# An antibody Fv against a Paenibacillus protein

The target is the copper amine oxidase N-terminal domain-containing protein of Paenibacillus macquariensis.

Target sequence: MSFNGNTMVPFRELFETYGATVDWDSNTQTVTAVKDTTKIVLMLESQVAYLNDKEYRLIQAPFLEDNHMLVNLRFISESLGAKVSYNKEPKPTVYISWNQS

Starting Fv, numbered sequentially along each chain: VH: EVQLQQSGAELVKPGASVKLSCTSSGFTIRTSLIQWVKQRPEEGLEWIGRIIAVSGVIKYDPKFQGKATITVDTSSNTAYLQLNSLTSEDTALYYCTRIDLLRRPSLQYWGQGTLVTVSA VL: DIQMTQSPASLSASVGETVTITCRASGNINGYLSWFQQKQGKSPQLLVYSASKLLDGVPSRFSGSGSGTQYSLKINSLQPEDFGTYYCQHNYNFLITFGGGTKLEIK

The predicted pose of the binder on its target:
Amino acid sequence: MSFNGNTMVPFRELFETYGATVDWDSNTQTVTAVKDTTKIVLMLESQVAYLNDKEYRLIQAPFLEDNHMLVNLRFISESLGAKVSYNKEPKPTVYISWNQS
Amino acid sequence: EVQLQQSGAELVKPGASVKLSCTSSGFTIRTSLIQWVKQRPEEGLEWIGRIIAVSGVIKYDPKFQGKATITVDTSSNTAYLQLNSLTSEDTALYYCTRIDLLRRPSLQYWGQGTLVTVSA
Amino acid sequence: DIQMTQSPASLSASVGETVTITCRASGNINGYLSWFQQKQGKSPQLLVYSASKLLDGVPSRFSGSGSGTQYSLKINSLQPEDFGTYYCQHNYNFLITFGGGTKLEIK
């Protein structure tokens, strides 16, 4: 799903695909994901995310659709060491690659 | 040590407004979710709403939409609750609480409470 | 909105007794339930989160349990410092609701 020019995907499937451990905190409506030495914190409706406790501003905040929290694919993938590329032709396609270190 | 210091008791007339404060020490409020909770003398706890300080994103319980306004000033480490059009139903003890956005388990710290008394 | 019904509203017990406080939700809250203790004149303090997880420093005589719509807080071998008011709270569906409270008094 693309929103405000950003691909948005359900957070659990994304993080589990990358082998990250995922924790949802209902009190703060936040996701904490950890892979290796990388920690990501995402907060519902907040344009601020944390990568290893450092603030980053997202173009599109995480949001709910059909009771699923959707998150910014590029930010998450690149934060976990993946490379993300996009080709509009012949049809819009997002490419994700990473190396295992 | 983490502390939340709330402003002093308020005695106000019906129809007025009041603004309560909640100042943090021992942590930056910026990395906090700040909640406000109402407790009437003979009743239980009611959640008013919360703000994510770093982004300014707010949610209110529908019962308090229009009654309450939550704000934060990260430069002074202070969150605020404004209550409008006060009535006797607003006489209560008001708590601020803090939850850390980054640490888990998410510990919840409470201020000491501010008593608001609405009296003709 | 999901409503919380907490019972009993009050309870008298002696030091050394075991008590159970219950919280019923009007809909499934999927284990997103917390228990708070409020001693007279003090602010509430978190005891249990995620239905059954004790916060560090909370005595093991406290235990939380339940799933779906039914949840309980059990206090084994009551101590003098355990008397006060107990509240459940859900945070399912992105709104927060407290139960009505249970006042635990010394007999």
């Amino acid at each position: 799903m693309s929103f405000n020019g950003n691909t948005m995907v359900p957070f659990r499937e994304l993080f589990e695909t990358y082998g990250a451990t995922v924790d949802w905190d209902s009190n703060t409506q936040t996701v904490t994901a950890v892979k290796d030495t990388t920690k990501i914190v995402l907060m519902l409706e907040s344009q601020v995310a944390y990568l290893n406790d450092k603030e980053y501003r997202l173009i599109q905040a995480p949001f709910l659709e059909d009771n699923h929290m959707l998150v910014n694919l590029r930010f998450i993938s690149e934060s976990l060491g993946a490379k993300v590329s996009y080709n509009k032709e012949p049809k819009p396609t997002v490419y994700i690659s990473w190396n295992q270190s | 040590e983490v502390q939340l210091q709330q402003s002093g008791a308020e005695l106000v007339k019906p129809g007025a407004s009041v603004k309560l404060s909640c100042t943090s020490s021992g942590f930056t409020i910026r990395t906090s979710l700040i909640q406000w909770v109402k407790q009437r003398p003979e009743e239980g706890l009611e959640w008013i709403g919360r703000i994510i300080a770093v982004s300014g994103v707010i949610k209110y319980d529908p019962k308090f939409q229009g009654k309450a306004t939550i704000t934060v000033d990260t430069s002074s480490n202070t969150a605020y609750l404004q209550l409008n059009s006060l009535t006797s139903e607003d006489t209560a003890l008001y708590y601020c609480t803090r939850i850390d956005l980054l640490r888990r388990p998410s510990l919840q710290y409470w201020g000491q409470g501010t008593l608001v008394t609405v009296s003709a | 909105d999901i409503q919380m019904t907490q019972s009993p509203a009050s309870l008298s017990a002696s030091v050394g007794e075991t008590v159970t406080i219950t919280c019923r939700a009007s809909g499934n809250i999927n284990g997103y339930l917390s228990w708070f203790q409020q001693k007279q004149g003090k602010s509430p303090q978190l005891l249990v989160y995620s239905a059954s997880k004790l916060l560090d420093g909370v005595p093991s005589r406290f235990s939380g349990s339940g799933s779906g719509t039914q949840y309980s807080l059990k206090i084994n071998s009551l101590q003098p410092e355990d008397f006060g008011t107990y509240y459940c709270q859900h945070n399912y569906n992105f709104l927060i609701t407290f139960g009505g409270g249970t006042k635990l008094e010394i007999k």

All structures and binding effects here are computed, not measured.

## The VH loops and VL Phe94

The predicted effect of isoleucine in place of VH Val54 and histidine in place of VH Ser106 is strongly unfavorable. Val54 rests against target Val48 and Glu55, while Ser106 hydrogen-bonds to target Asp25. Larger side chains may crowd these sites, but the design has no reliable pose to inspect.

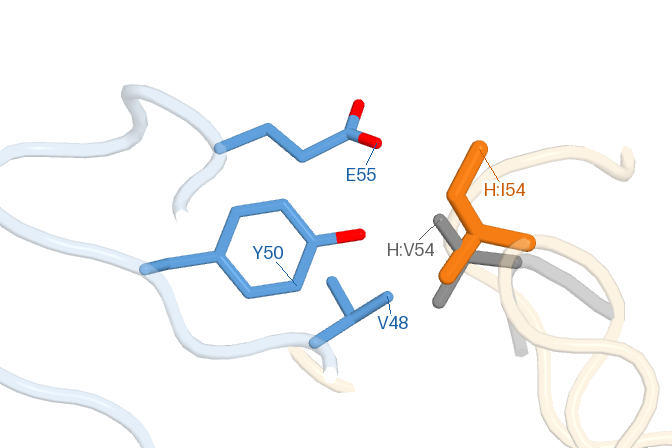
Isoleucine (orange) in place of VH Val54 (gray), with target Val48, Tyr50 and Glu55 (blue). Here and below, any dashes link polar atoms that lie close in one sampled model; some don't hold up in repeat predictions, and the text doesn't count them.

With histidine in place of VH Arg50 and asparagine in place of VH Arg104, the design is predicted to fall far below the incumbent, the best design so far. Arg50 hydrogen-bonds to target Gln29; Arg104 lies against target Asp25 and bonds to Thr30. Shorter residues may not reach these partners, though no dependable structure emerges.

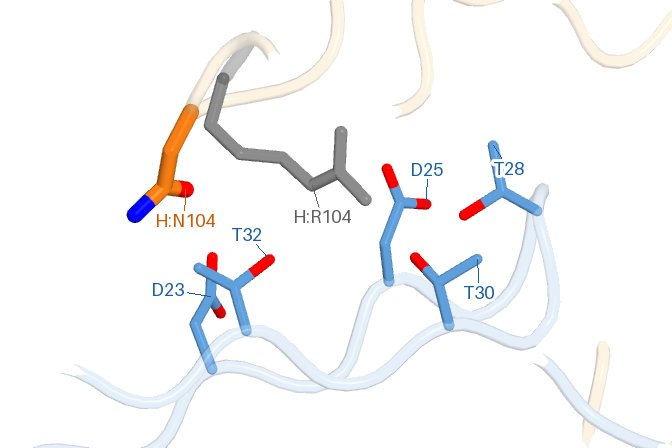
Asparagine in place of VH Arg104, near target Asp25, Thr28 and Thr30.

Serine in place of VH Arg50 and asparagine in place of VH Ser106 have a detrimental effect on modelled binding. Ser50 loses the hydrogen bond to target Gln29, and Asn106 only grazes target Asp25. A new bond from VH Gln35 to target Asn27 apparently cannot compensate.

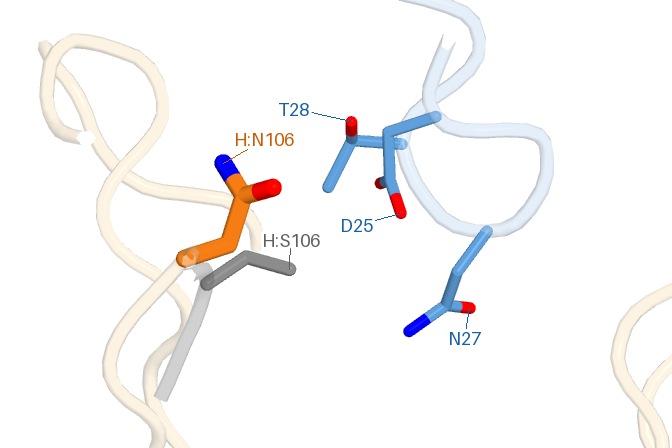
Asparagine in place of VH Ser106, near target Asp25, Asn27 and Thr28.

Proline in place of VH Leu33 and threonine in place of VL Phe94 sharply lower predicted affinity. Leu33 touches target Thr28, and Phe94 nestles among target Trp24, Gln29, Leu44 and Leu64. The new pose is uncertain, but threonine probably covers less of that largely hydrophobic patch, and proline may distort its loop.

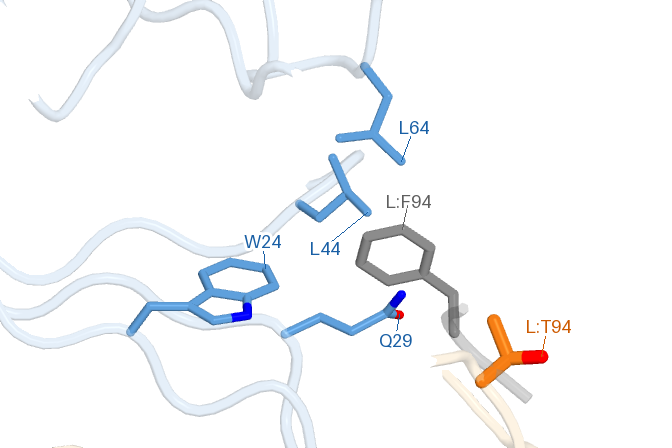
Threonine in place of VL Phe94, near target Trp24, Gln29, Leu44 and Leu64.

Glutamate in place of VH Arg50 and methionine in place of VH Ser106 yield a much looser predicted binder, with no trustworthy pose. Neither side chain can donate a hydrogen bond, which may cost the links to target Gln29 and Asp25. The starting design remains the incumbent.

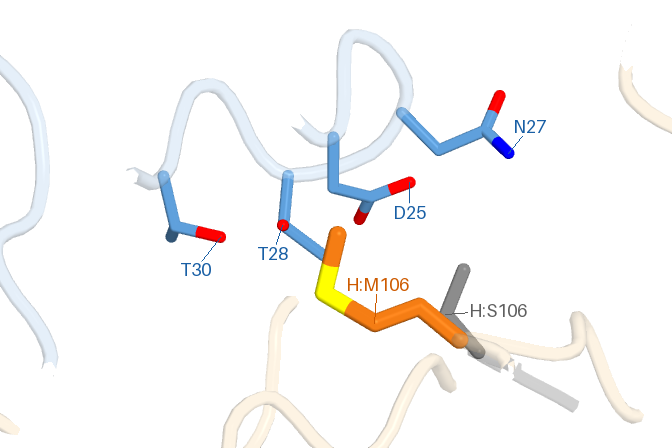
Methionine in place of VH Ser106, overlaid on the earlier pose near target Asp25 and Asn27.

Alanine in place of VH Ser55 and phenylalanine in place of VH Ile99 produce tighter predicted binding, and both are carried forward. Ala55 gives up a hydrogen bond to target Ser46 but still touches it and Val48. Phe99 keeps the contacts with target Asn27 and Thr28, and VH Arg104 gains a salt bridge to target Asp25. The broader ring or that charge pair may explain the gain.

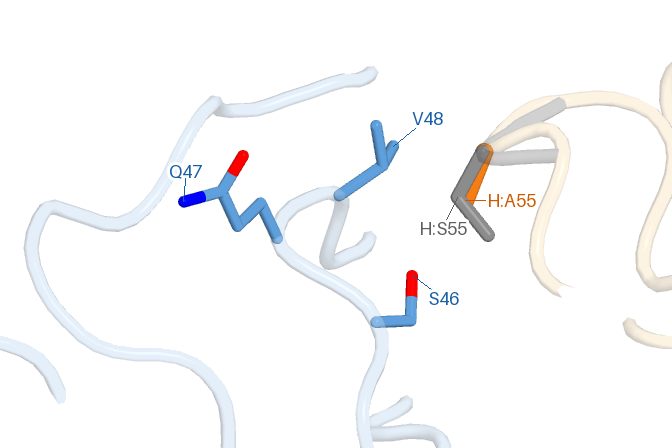
Alanine in place of VH Ser55, near target Ser46, Gln47 and Val48.

## CDR-L3 and the edge at target Tyr50

Tyrosine in place of both VH Arg50 and VL Asn91, with glutamate in place of VL Phe94, is computed to be highly unfavorable. In the incumbent, Arg50 bonds to target Gln29, and Asn91 to target Ser26 and Asn27. No reliable pose results, but glutamate would plausibly suit target Leu44 and Leu64 poorly.

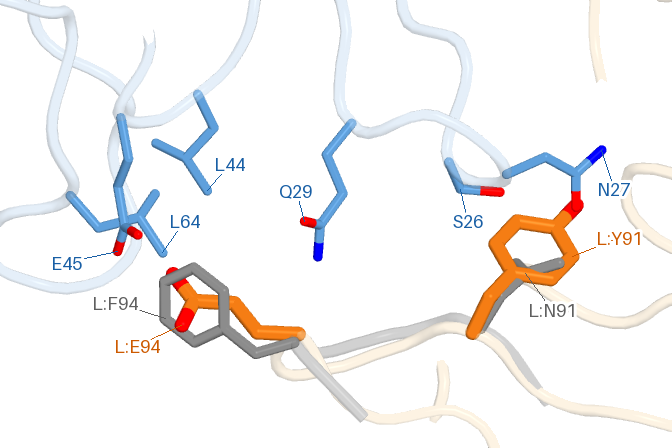
Glutamate in place of VL Phe94 and tyrosine in place of VL Asn91, overlaid on the earlier pose near target Ser26, Leu44 and Leu64.

With arginine in place of VH Thr31 and valine in place of VL Leu55, the design is predicted to outperform the incumbent, and both changes stay. Thr31 hardly reaches target Tyr50, whereas the long arginine lies against it, as VH Leu101 now does. VL position 55 has no stable target contact either way, so arginine is the likelier contributor, though untested alone.

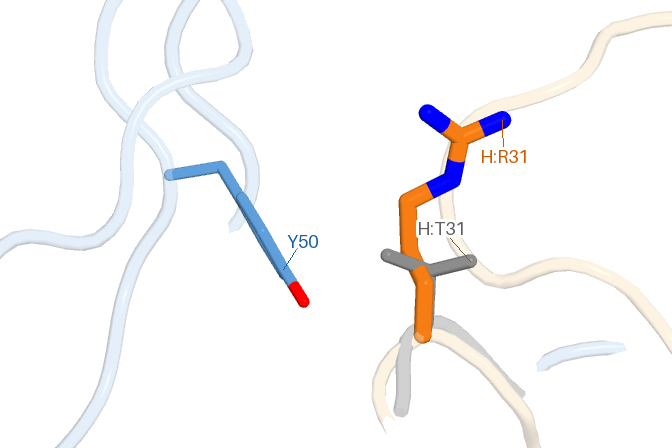
Arginine in place of VH Thr31, beside target Tyr50.

The modelled effect of lysine in place of VH Arg50 and tyrosine in place of VL Asn91 is detrimental. Lysine preserves the bond to target Gln29, while tyrosine keeps target Ser26 but loses Asn27. VL Phe94 also stops packing against Gln29 as other contacts form, suggesting a rearrangement around the bulkier residue.

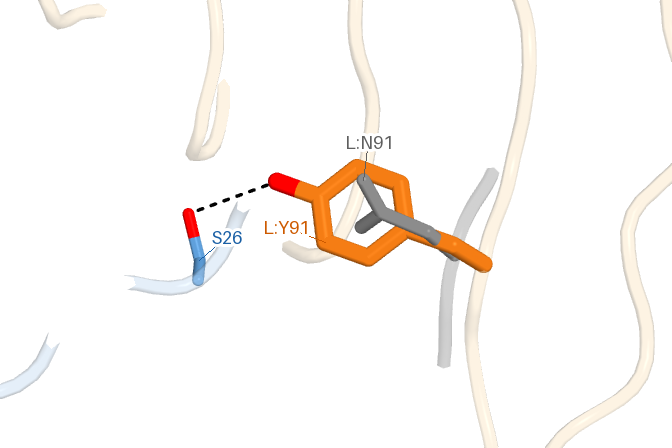
Tyrosine in place of VL Asn91 beside target Ser26, with the old binder overlaid on the new pose.

Threonine in place of VH Ile58, glycine in place of VL Asn93 and arginine in place of VL Ile96 raise predicted affinity, and all are kept. Where Ile96 only brushes target Gln29, arginine packs against it and hydrogen-bonds to the backbone of target Ser26. Its reach and donor groups seem suited to this polar loop. Gly93 makes only glancing contact and Thr58 nothing steady, though either could help indirectly.

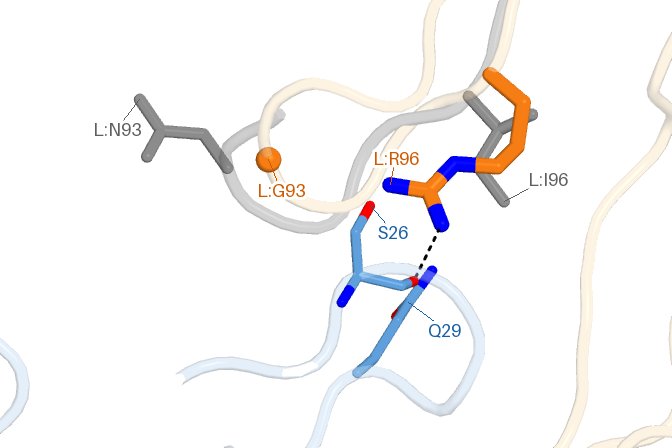
Arginine in place of VL Ile96 and glycine in place of VL Asn93, near target Ser26 and Gln29.

## Around target Asp25 and Gln29

Phenylalanine in place of VH Arg104 and aspartate in place of VL Phe94 yield a looser predicted binder. Phe104 lies against target Asp23, Asp25 and Thr32, but forfeits the Asp25 salt bridge and the bonds to target Thr28 and Thr30. Asp94 bonds to target Gln29, yet abandons Trp24 and Leu44 and brings negative charge near target Glu45. Both changes look chemically mismatched.

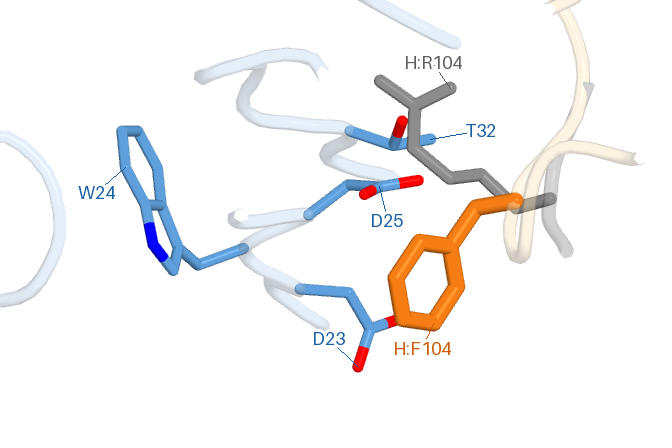
Phenylalanine in place of VH Arg104 near target Asp23, Asp25 and Thr32, with the old binder overlaid on the new pose.

Lysine in place of VL Val55 and asparagine in place of VL Gly93 produce weaker modelled binding. Lys55 makes no lasting contact. The restored Asn93 forms a backbone hydrogen bond with target Gln29, but neighboring Phe94 loses its packing against target Trp24 and Gln29. Glycine may help that ring settle, although the ring also makes these contacts beside Asn93 in the starting design.

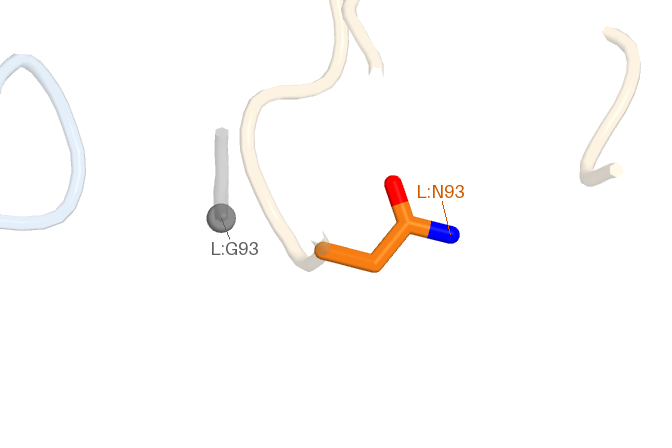
Asparagine in place of VL Gly93, with no target residue close enough to draw.

## The VH loops and their VL neighbors

Methionine in place of VH Leu33, threonine in place of VH Val57 and lysine in place of VH Leu102 are predicted to be very unfavorable. Leu102 sits against target Val41, Tyr50 and Asp53; lysine leaves them and merely skims target Lys39. Met33 loses target Gln29, while Thr57 gains a bond to the backbone of target Glu45. Lost hydrophobic packing is a plausible cause.

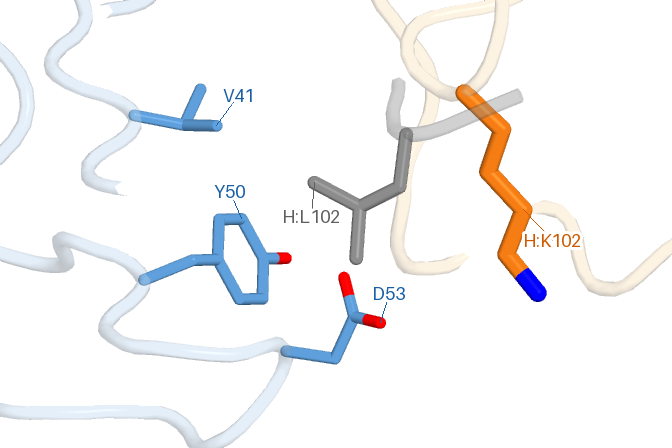
Lysine in place of VH Leu102, with target Val41, Tyr50 and Asp53.

With valine in place of VH Phe99 and serine in place of VH Leu101, the design is expected to trail the incumbent badly. Phe99 leans on target Asn27, and Leu101 only brushes the target. These modest contacts do not explain so large a drop, and there is no credible new pose. The larger side chains may support the shape of CDR-H3.

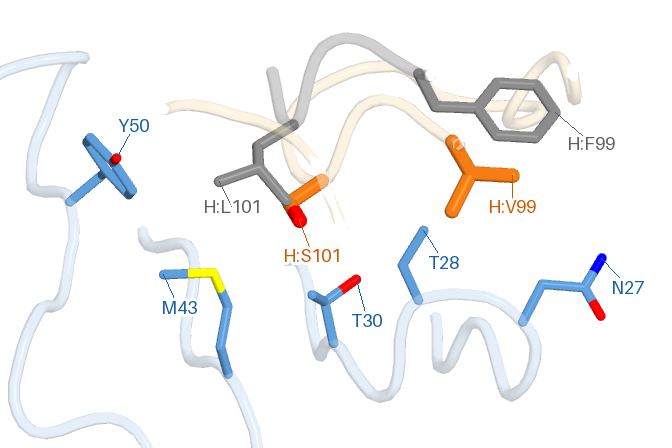
Valine in place of VH Phe99 and serine in place of VH Leu101, near target Asn27, Thr28, Met43 and Tyr50.

Arginine in place of VH Leu33, tryptophan in place of VL Tyr49 and tyrosine in place of VL Arg96 are detrimental to computed binding. Arg33 bonds to target Asn27, Thr28 and Gln29, Tyr96 bonds to the target backbone at Ser26 and Asn27, and framework position 49 stays peripheral. However, VH Arg50 trades target Gln29 for Glu45, and VL Phe94 loses target Trp24. New hydrogen bonds need not improve a design.

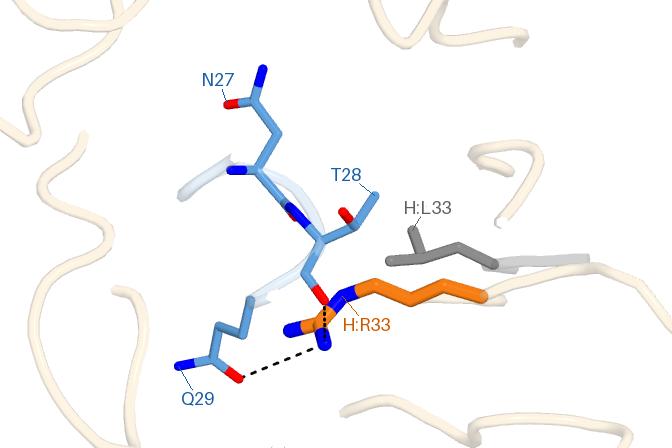
Arginine in place of VH Leu33, near target Asn27, Thr28 and Gln29.

Proline in place of VH Ala53, serine in place of VH Ala55 and threonine in place of VH Val57 lower predicted affinity. Pro53 has no steady contact, and positions 55 and 57 still touch target Ser46 and Glu45. The losses lie nearby: VH Arg30 and Val54 stop packing against target Glu55, and Val54 takes over target Met43 from VH Ile52. CDR-H2 may have shifted.

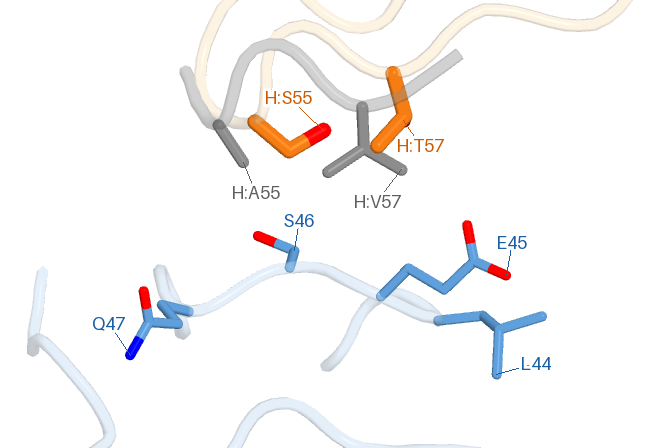
Serine in place of VH Ala55 and threonine in place of VH Val57, near target Glu45 and Ser46.

Phenylalanine in place of VH Leu102 and tyrosine in place of VL Phe94 yield a looser modelled binder. Phe102 keeps target Val41 and Tyr50 but loses Asp53. Tyr94 bonds to target Glu45 and the Leu64 backbone while leaving Trp24 and Gln29, so its hydroxyl may draw the ring from a better seat.

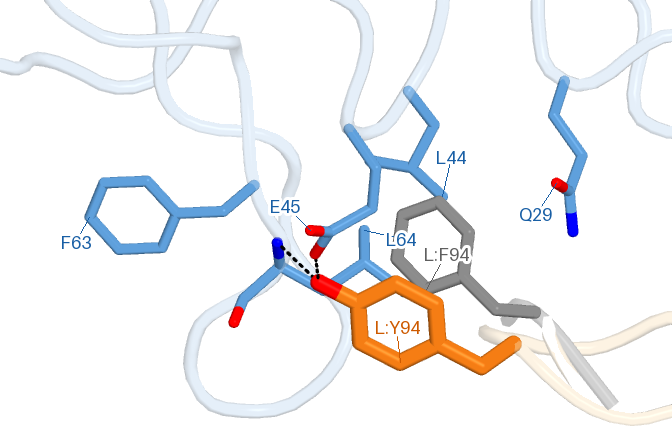
Tyrosine in place of VL Phe94 near target Gln29, Glu45 and Leu64, with the old binder overlaid on the new pose.

## The whole interface

The best design carries VH Arg31, Ala55, Thr58 and Phe99 with VL Val55, Gly93 and Arg96. It is predicted to bind far better than the start, through a confidently modelled interface.

Its sequence: VH: EVQLQQSGAELVKPGASVKLSCTSSGFTIRRSLIQWVKQRPEEGLEWIGRIIAVAGVTKYDPKFQGKATITVDTSSNTAYLQLNSLTSEDTALYYCTRFDLLRRPSLQYWGQGTLVTVSA VL: DIQMTQSPASLSASVGETVTITCRASGNINGYLSWFQQKQGKSPQLLVYSASKLVDGVPSRFSGSGSGTQYSLKINSLQPEDFGTYYCQHNYGFLRTFGGGTKLEIK

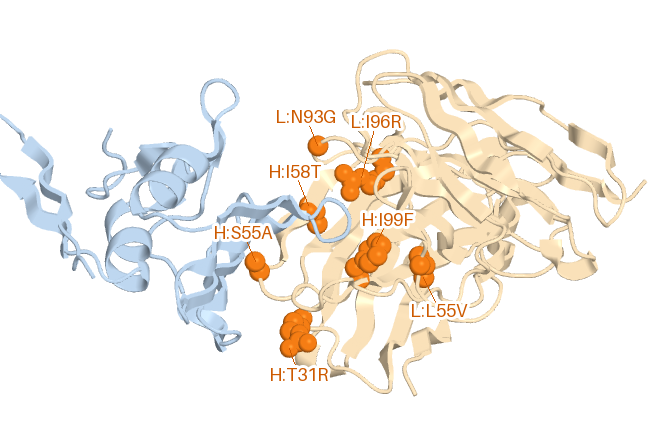
The final complex, with the target pale blue, the binder pale orange and changed side chains as orange spheres.

Along the target's polar stretch from Asp25 to Thr30, the predictions favor hydrogen-bond donors: arginine at VH 50, VH 104 and VL 96, and asparagine at VL 91, with VH Leu33 and Phe99 packing alongside. They favor nonpolar side chains at VL Phe94, against target Trp24 and Leu44, and at VH Leu102, against target Val41 and Tyr50. VH Arg31 also reaches Tyr50, the aliphatic residues of CDR-H2 cover the surface around target Met43 and Val48, and VH Arg30 and Lys59 pair with target Glu55 and Glu45.

The predictions disfavor replacing VH Arg50, Arg104, Leu33 or Ser106, adding polarity at VL 94, putting charge or a ring at VH 102, placing tyrosine at VL 91, and shrinking VH 99 and 101 together. Because every change comes with others, each of these preferences is an inference from combinations.